Target, a YraN family protein from Epulopiscium sp. 'N.t. morphotype B': MNYMRKLNSREIGAKYELLVKNYLLDKQYEIIETNFRTKNGEIDIIAKAGEYLVFAEVKYRSKNQYGTPKEAVTLQKQRRIISTAKQYLFATQLDAFCRFDVIEVFGNEHINHIVNAFEEA

Starting design, a 92-residue minibinder: MKKERGFNMASFLRYLAIIYYVAVEGDEGMDLEKIAKKYNLSEKQYNILKEVLNMSKKEKEKLAKVILRYVKGESDDEEDREIIAFLKSLML

Predicted starting complex, target first:
Amino acid sequence: MNYMRKLNSREIGAKYELLVKNYLLDKQYEIIETNFRTKNGEIDIIAKAGEYLVFAEVKYRSKNQYGTPKEAVTLQKQRRIISTAKQYLFATQLDAFCRFDVIEVFGNEHINHIVNAFEEA
Amino acid sequence: MKKERGFNMASFLRYLAIIYYVAVEGDEGMDLEKIAKKYNLSEKQYNILKEVLNMSKKEKEKLAKVILRYVKGESDDEEDREIIAFLKSLML
Repeated sequence: MNYMRKLNSREIGAKYELLVKNYLLDKQYEIIETNFRTKNGEIDIIAKAGEYLVFAEVKYRSKNQYGTPKEAVTLQKQRRIISTAKQYLFATQLDAFCRFDVIEVFGNEHINHIVNAFEEA
Repeated sequence: MKKERGFNMASFLRYLAIIYYVAVEGDEGMDLEKIAKKYNLSEKQYNILKEVLNMSKKEKEKLAKVILRYVKGESDDEEDREIIAFLKSLML
């Protein structure tokens, strides 16, 4: 990654994270934590939606991907997210139903929220 | 009704955290009955805590490591998988 471009990427990421947070709040989600990290993975958003504890992956998609079929989160990425969620649950001892969502954010600020996008097999 | 479809990962991870706590911190003074009531453990789940408390130091360390490997997604041998499968069976 080119260090000279890091500031722009960070600024864009922060904008889309705020957009997603506001979207979720409008949908009555309670944001518990953002950017939860372990040694082996990261979860972008942890939120509560009714009885569900939701682990959401946020994917930025450019306008050039407009109209194309969505690209699934890879199995490797899914495993990292699930492992990170297990570590969160082990540490917090929360008792809730778990759900893994994917939230796609497009350059025109459109959001495609994929509820229950994947599960542990 | 049966609205809870699939395996309840949060309940299982909470139970693993309890087992881990008993294995790592347990001593003769630990009140397992109080723990079982607090977390609404089944009789089978409670009996496993009693067995864990009575394990040798070496056995407790082994079990704690199995749990941590599973939680971190690092489980890599047949014995680990058998132990985790057994513990999962107690959630039914």

The site centres on a target helix carrying K86, Q87, L89 and F90, the following loop with Q93, D95 and A96, and strand residues F97, C98 and F100. The binder meets it mainly through helices 1 and 4. Every structure and outcome here is computed, not measured. Each design mutates the best one so far, called the parent, and all mutations are in the binder.

Problem: E4, in the opening loop, has no steady target contact, while A10 in helix 1 rests against target L89 and A96. What do E4D and A10R do?

Solution: Predicted affinity decreases sharply, and no reliable pose emerges. A long, charged arginine may not fit where alanine sat, though the mutations are not tested separately.

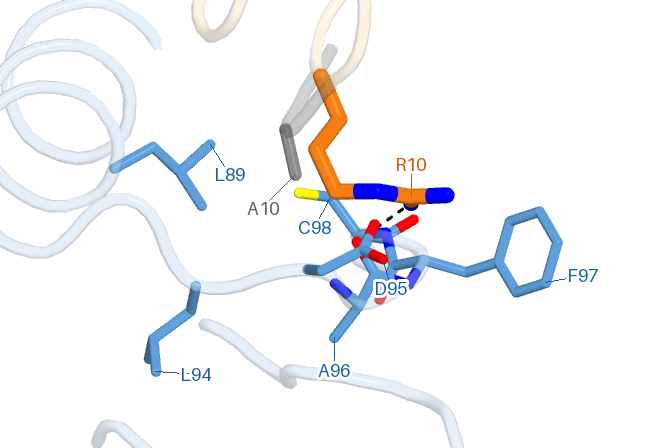
A10R near target L89, D95 and A96, with the old side chain gray, the new one orange and target residues blue. In every panel, a dashed line is a polar contact in that particular model; the discussion ignores those that don't recur across predictions.

Problem: L13 in helix 1 lies against target K86, L89 and F90. How does L13V fare?

Solution: Predicted affinity increases, making this the parent. Valine keeps the same partners and binder V71 gains contact with target K86, although binder M9, L16 and K72 lose contacts. A shorter but still hydrophobic side chain may let the helices settle better.

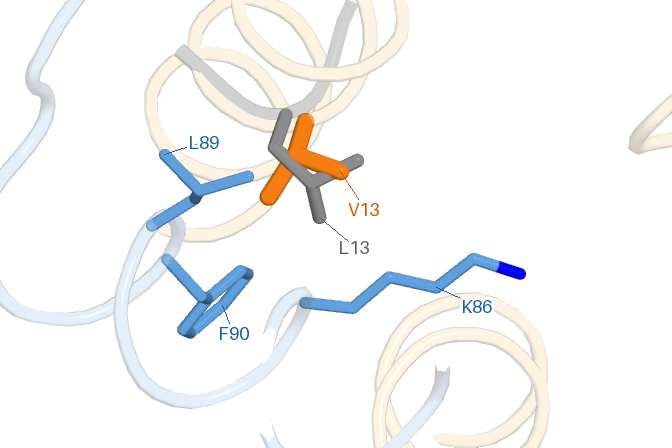
L13V with target K86, L89 and F90.

Problem: Loop residue K3 forms a salt bridge with target E119, while K58 in helix 4 has no steady partner. What follows from K3L and K58E?

Solution: Predicted affinity is about unchanged, so the parent stays. Neither new residue holds onto the target, which suggests that the salt bridge contributes little.

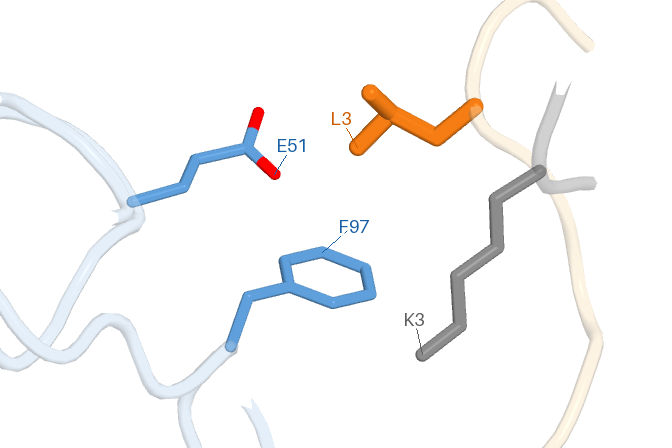
K3L with target E51 and F97, the old binder overlaid on the new pose.

Problem: L16 in helix 1 grazes target F90, and K72 in helix 4 leans on target Q87. What about L16V and K72R?

Solution: The parent stands, as predicted affinity hardly moves. Both residues keep their contacts, as might be expected of conservative swaps, though binder Y70 loses a hydrogen bond to target K86.

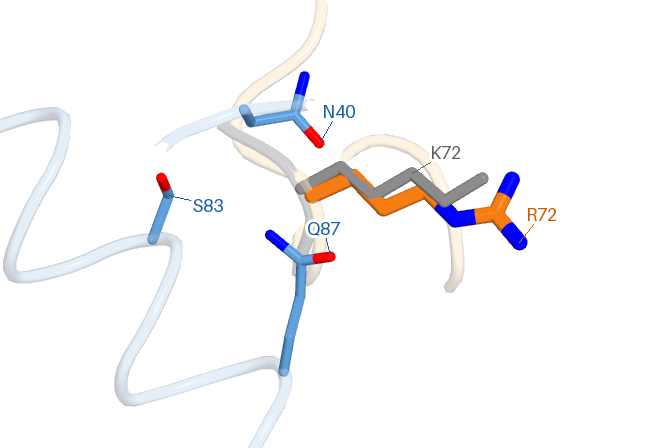
K72R with target N40, S83 and Q87.

Problem: In the opening loop, E4 has no steady contact and F7 brushes target E120. What do E4S and F7E bring?

Solution: Predicted affinity increases, and both mutations carry forward. S4 lightly touches target F97, while E7 has no lasting partner. These contacts do not explain the gain, and neither mutation can be credited alone.

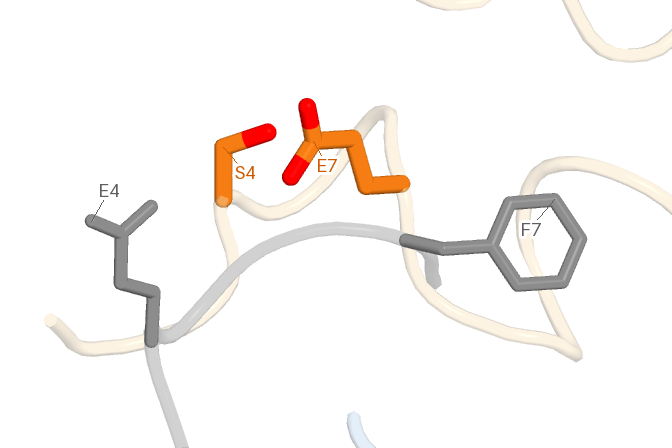
E4S and F7E, the old binder overlaid on the new pose, with no target residue close enough to draw.

Problem: Loop residue N8 sits against target F97, and V13 against target K86, L89 and F90. What happens with N8E and V13A?

Solution: Predicted affinity decreases steeply, and the binder cannot be placed with confidence. Alanine may leave a gap against the target helix, or glutamate may be repelled by nearby target D95.

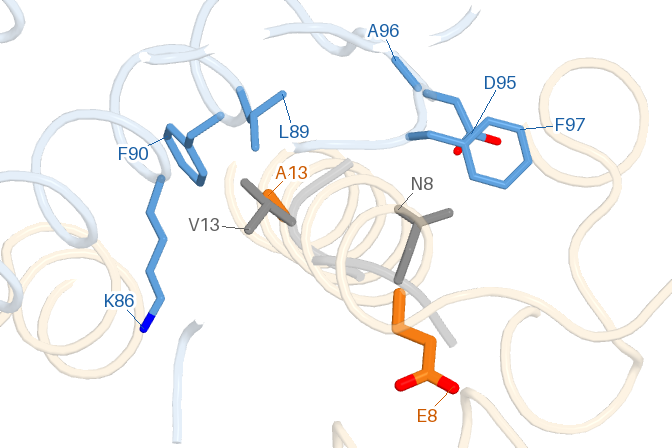
N8E and V13A with target K86, L89, F90, D95 and F97.

Problem: L53 in helix 3 makes no steady target contact. What is the effect of L53N?

Solution: There is little change in predicted affinity, and the parent is kept. Asparagine also stays clear of the target, probably too remote to matter.

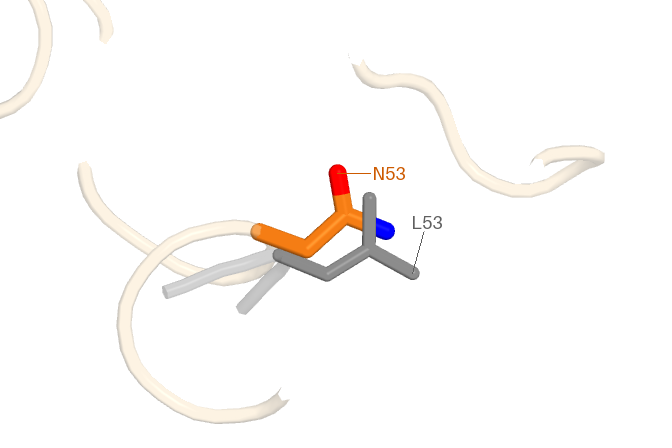
L53N, with no target residue close enough to draw.

Problem: Y20 in helix 1 and I67 in helix 4 both contact target F90. How do Y20R and I67V fare?

Solution: Predicted affinity holds roughly level, leaving the parent in place. Both still reach F90, presumably because valine and the carbon stem of arginine supply enough nonpolar surface.

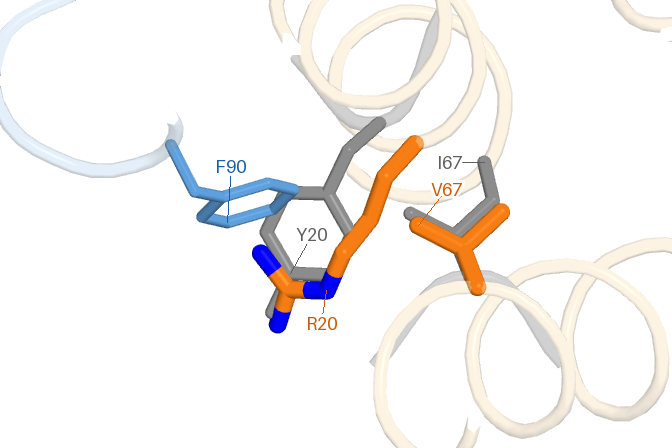
Y20R and I67V with target F90.

Problem: Loop residue R5 forms a salt bridge with target D95. What does R5K do?

Solution: Predicted affinity stays much the same, and so does the parent. Lysine keeps the charge but makes no steady contact, so this bridge also seems dispensable.

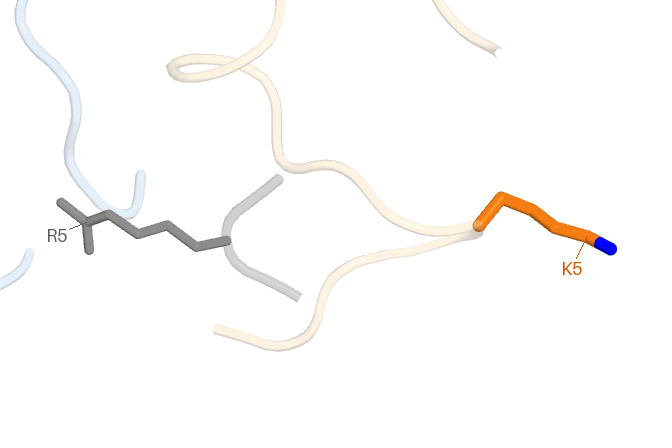
R5K, the old binder overlaid on the new pose, with no target residue close enough to draw.

Problem: V13 contacts target K86, L89 and F90, and K72 contacts target Q87. What comes of V13T and K72N?

Solution: A large decrease in predicted affinity follows. T13 keeps valine's partners, and N72 even makes hydrogen bonds with target N40, S83 and Q87. Burying threonine's hydroxyl among hydrophobic side chains could outweigh those bonds, but the pair does not isolate the cause.

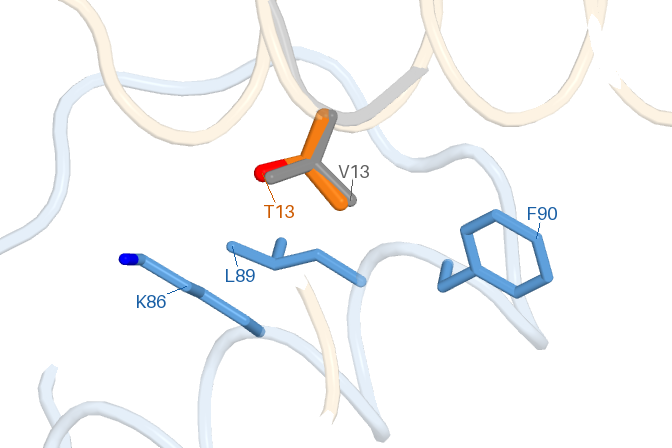
V13T with target K86, L89 and F90.

Problem: A17 and Y20, a turn apart in helix 1, both touch target F90. What do A17W and Y20H do?

Solution: Predicted affinity increases, giving a new parent. W17 spans target F90 and Q93, H20 keeps its contact with F90, and binder Y39 loses its hydrogen bond to Q93. Tryptophan may cover more surface while the smaller histidine leaves it room.

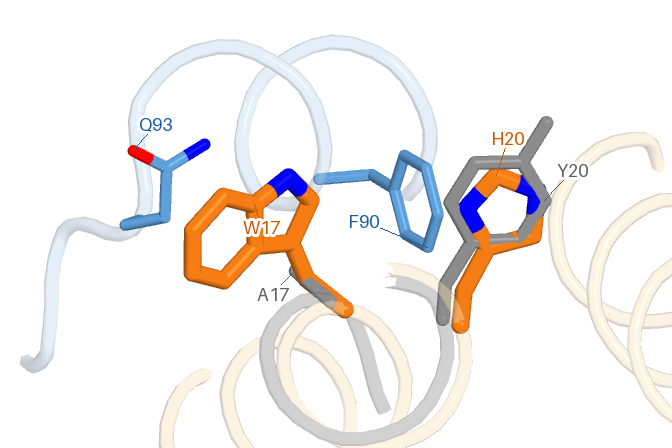
A17W and Y20H with target F90 and Q93.

Problem: M9 in helix 1 reaches target K86, C98 and F100, while W17 covers target F90 and Q93. What about M9L and W17A?

Solution: Predicted affinity decreases greatly. L9 trades C98 for L89, A17 still touches F90 and Q93, and binder Y70 rearranges its hydrogen bonds. Branched leucine may fit less well than flexible methionine, or the broad tryptophan ring may be missed.

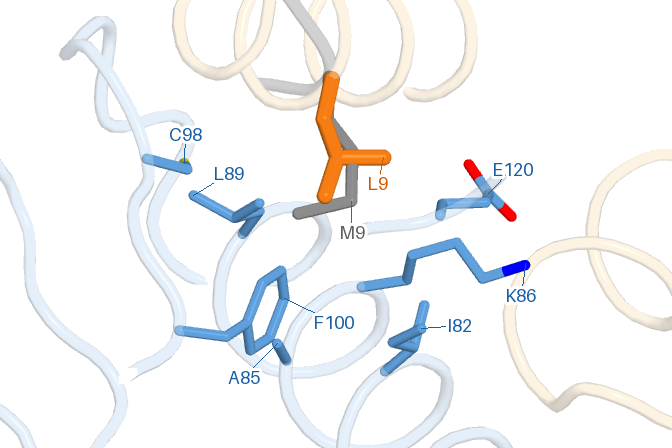
M9L with target K86, L89, C98 and F100.

Problem: A10 now lies against target L89 and D95. What does A10F do?

Solution: The decrease in predicted affinity is large. F10 contacts target A85, L89, C98 and F100, but binder R14 loses its packing against target Q93. The ring probably forces helix 1 out of position, consistent with the design carrying A10R.

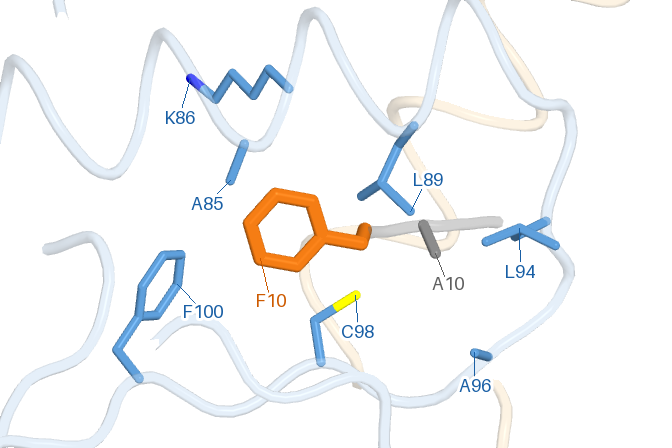
A10F with target A85, L89, C98 and F100.

Problem: K3 skims target Y52, and K72 rests against target Q87. How do K3P and K72F fare?

Solution: Predicted affinity decreases. P3 meets target F97, and F72 stays on Q87. Proline may constrain the loop, or phenylalanine may suit its polar surroundings poorly; the contacts do not settle it.

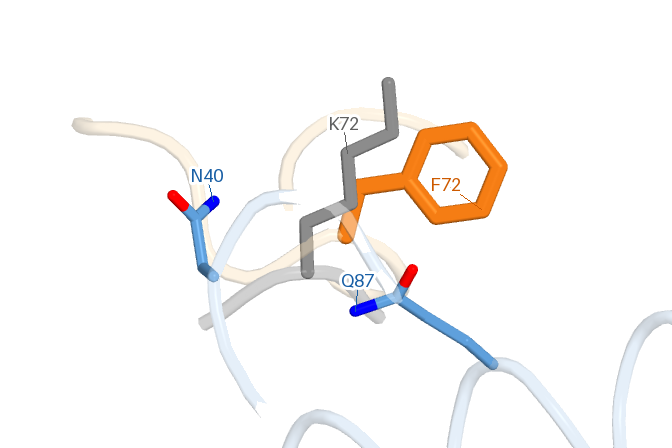
K72F with target N40 and Q87.

Problem: N8, just before helix 1, lightly touches target D95, A96 and F97. What follows from N8I?

Solution: Here predicted affinity decreases. Isoleucine makes no steady target contact. Asparagine often caps the start of a helix, a role that isoleucine, like the earlier glutamate, would fill less well.

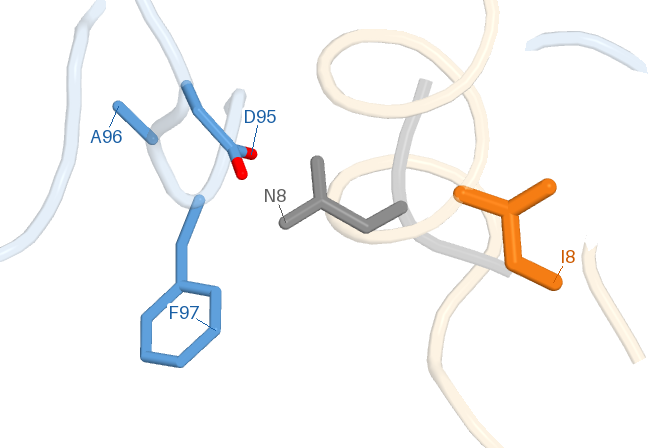
N8I with target D95, A96 and F97.

Problem: A10 touches target L89 and D95, and I67 touches target F90. What happens with A10V and I67N?

Solution: Predicted affinity decreases markedly. V10 keeps only L89, and N67 leaves F90. Binder S11 loses its hydrogen bond to target D95, and binder R14 no longer lies against target Q93 and D95. Even valine may crowd position 10, though the polar N67 could also be responsible.

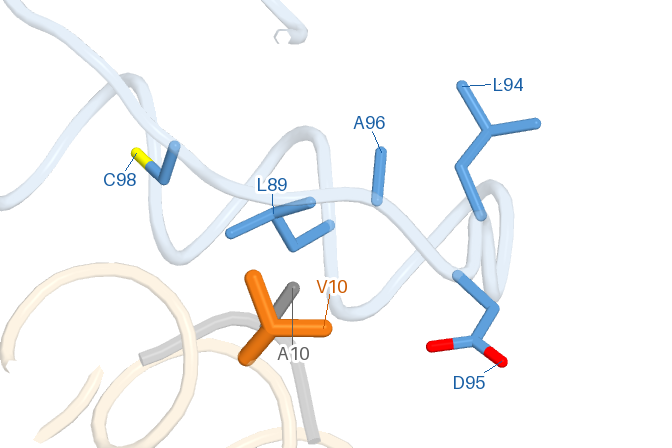
A10V with target L89, D95 and A96.

The best design carries E4S, F7E, L13V, A17W and Y20H. Its modelled interface is confident, and its predicted affinity is far above that of the start.

Final design: MKKSRGENMASFVRYLWIIHYVAVEGDEGMDLEKIAKKYNLSEKQYNILKEVLNMSKKEKEKLAKVILRYVKGESDDEEDREIIAFLKSLML

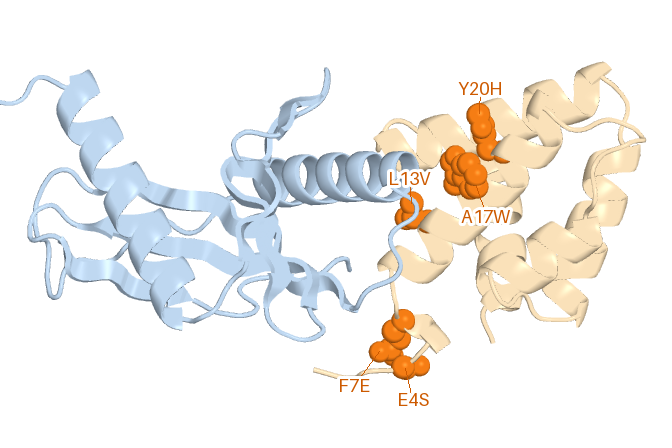
The final complex, with the target pale blue, the binder pale orange and side chains that differ from the start as orange spheres.

The predictions favor a largely hydrophobic cradle around target F90, built from binder V13, W17, H20, I67, L68 and V71. Position 13 does best with compact, nonpolar valine, and tryptophan at 17 is favored together with histidine at 20. Binder M9 reaches toward target C98 and F100, beside a position 10 that appears to need alanine's small size. At the rim, binder S11 and R14 provide a hydrogen bond and a salt bridge to target D95, binder Y70 hydrogen bonds to target K86, and position 72 accepts lysine or arginine beside target Q87.

The predictions argue against bulk at 10 and against replacing N8. Less certainly, since these mutations come in pairs, they disfavor alanine or threonine at 13, asparagine at 67, and giving up M9 and W17. Salt bridges from the opening loop seem optional, and extra contacts do not by themselves raise predicted affinity.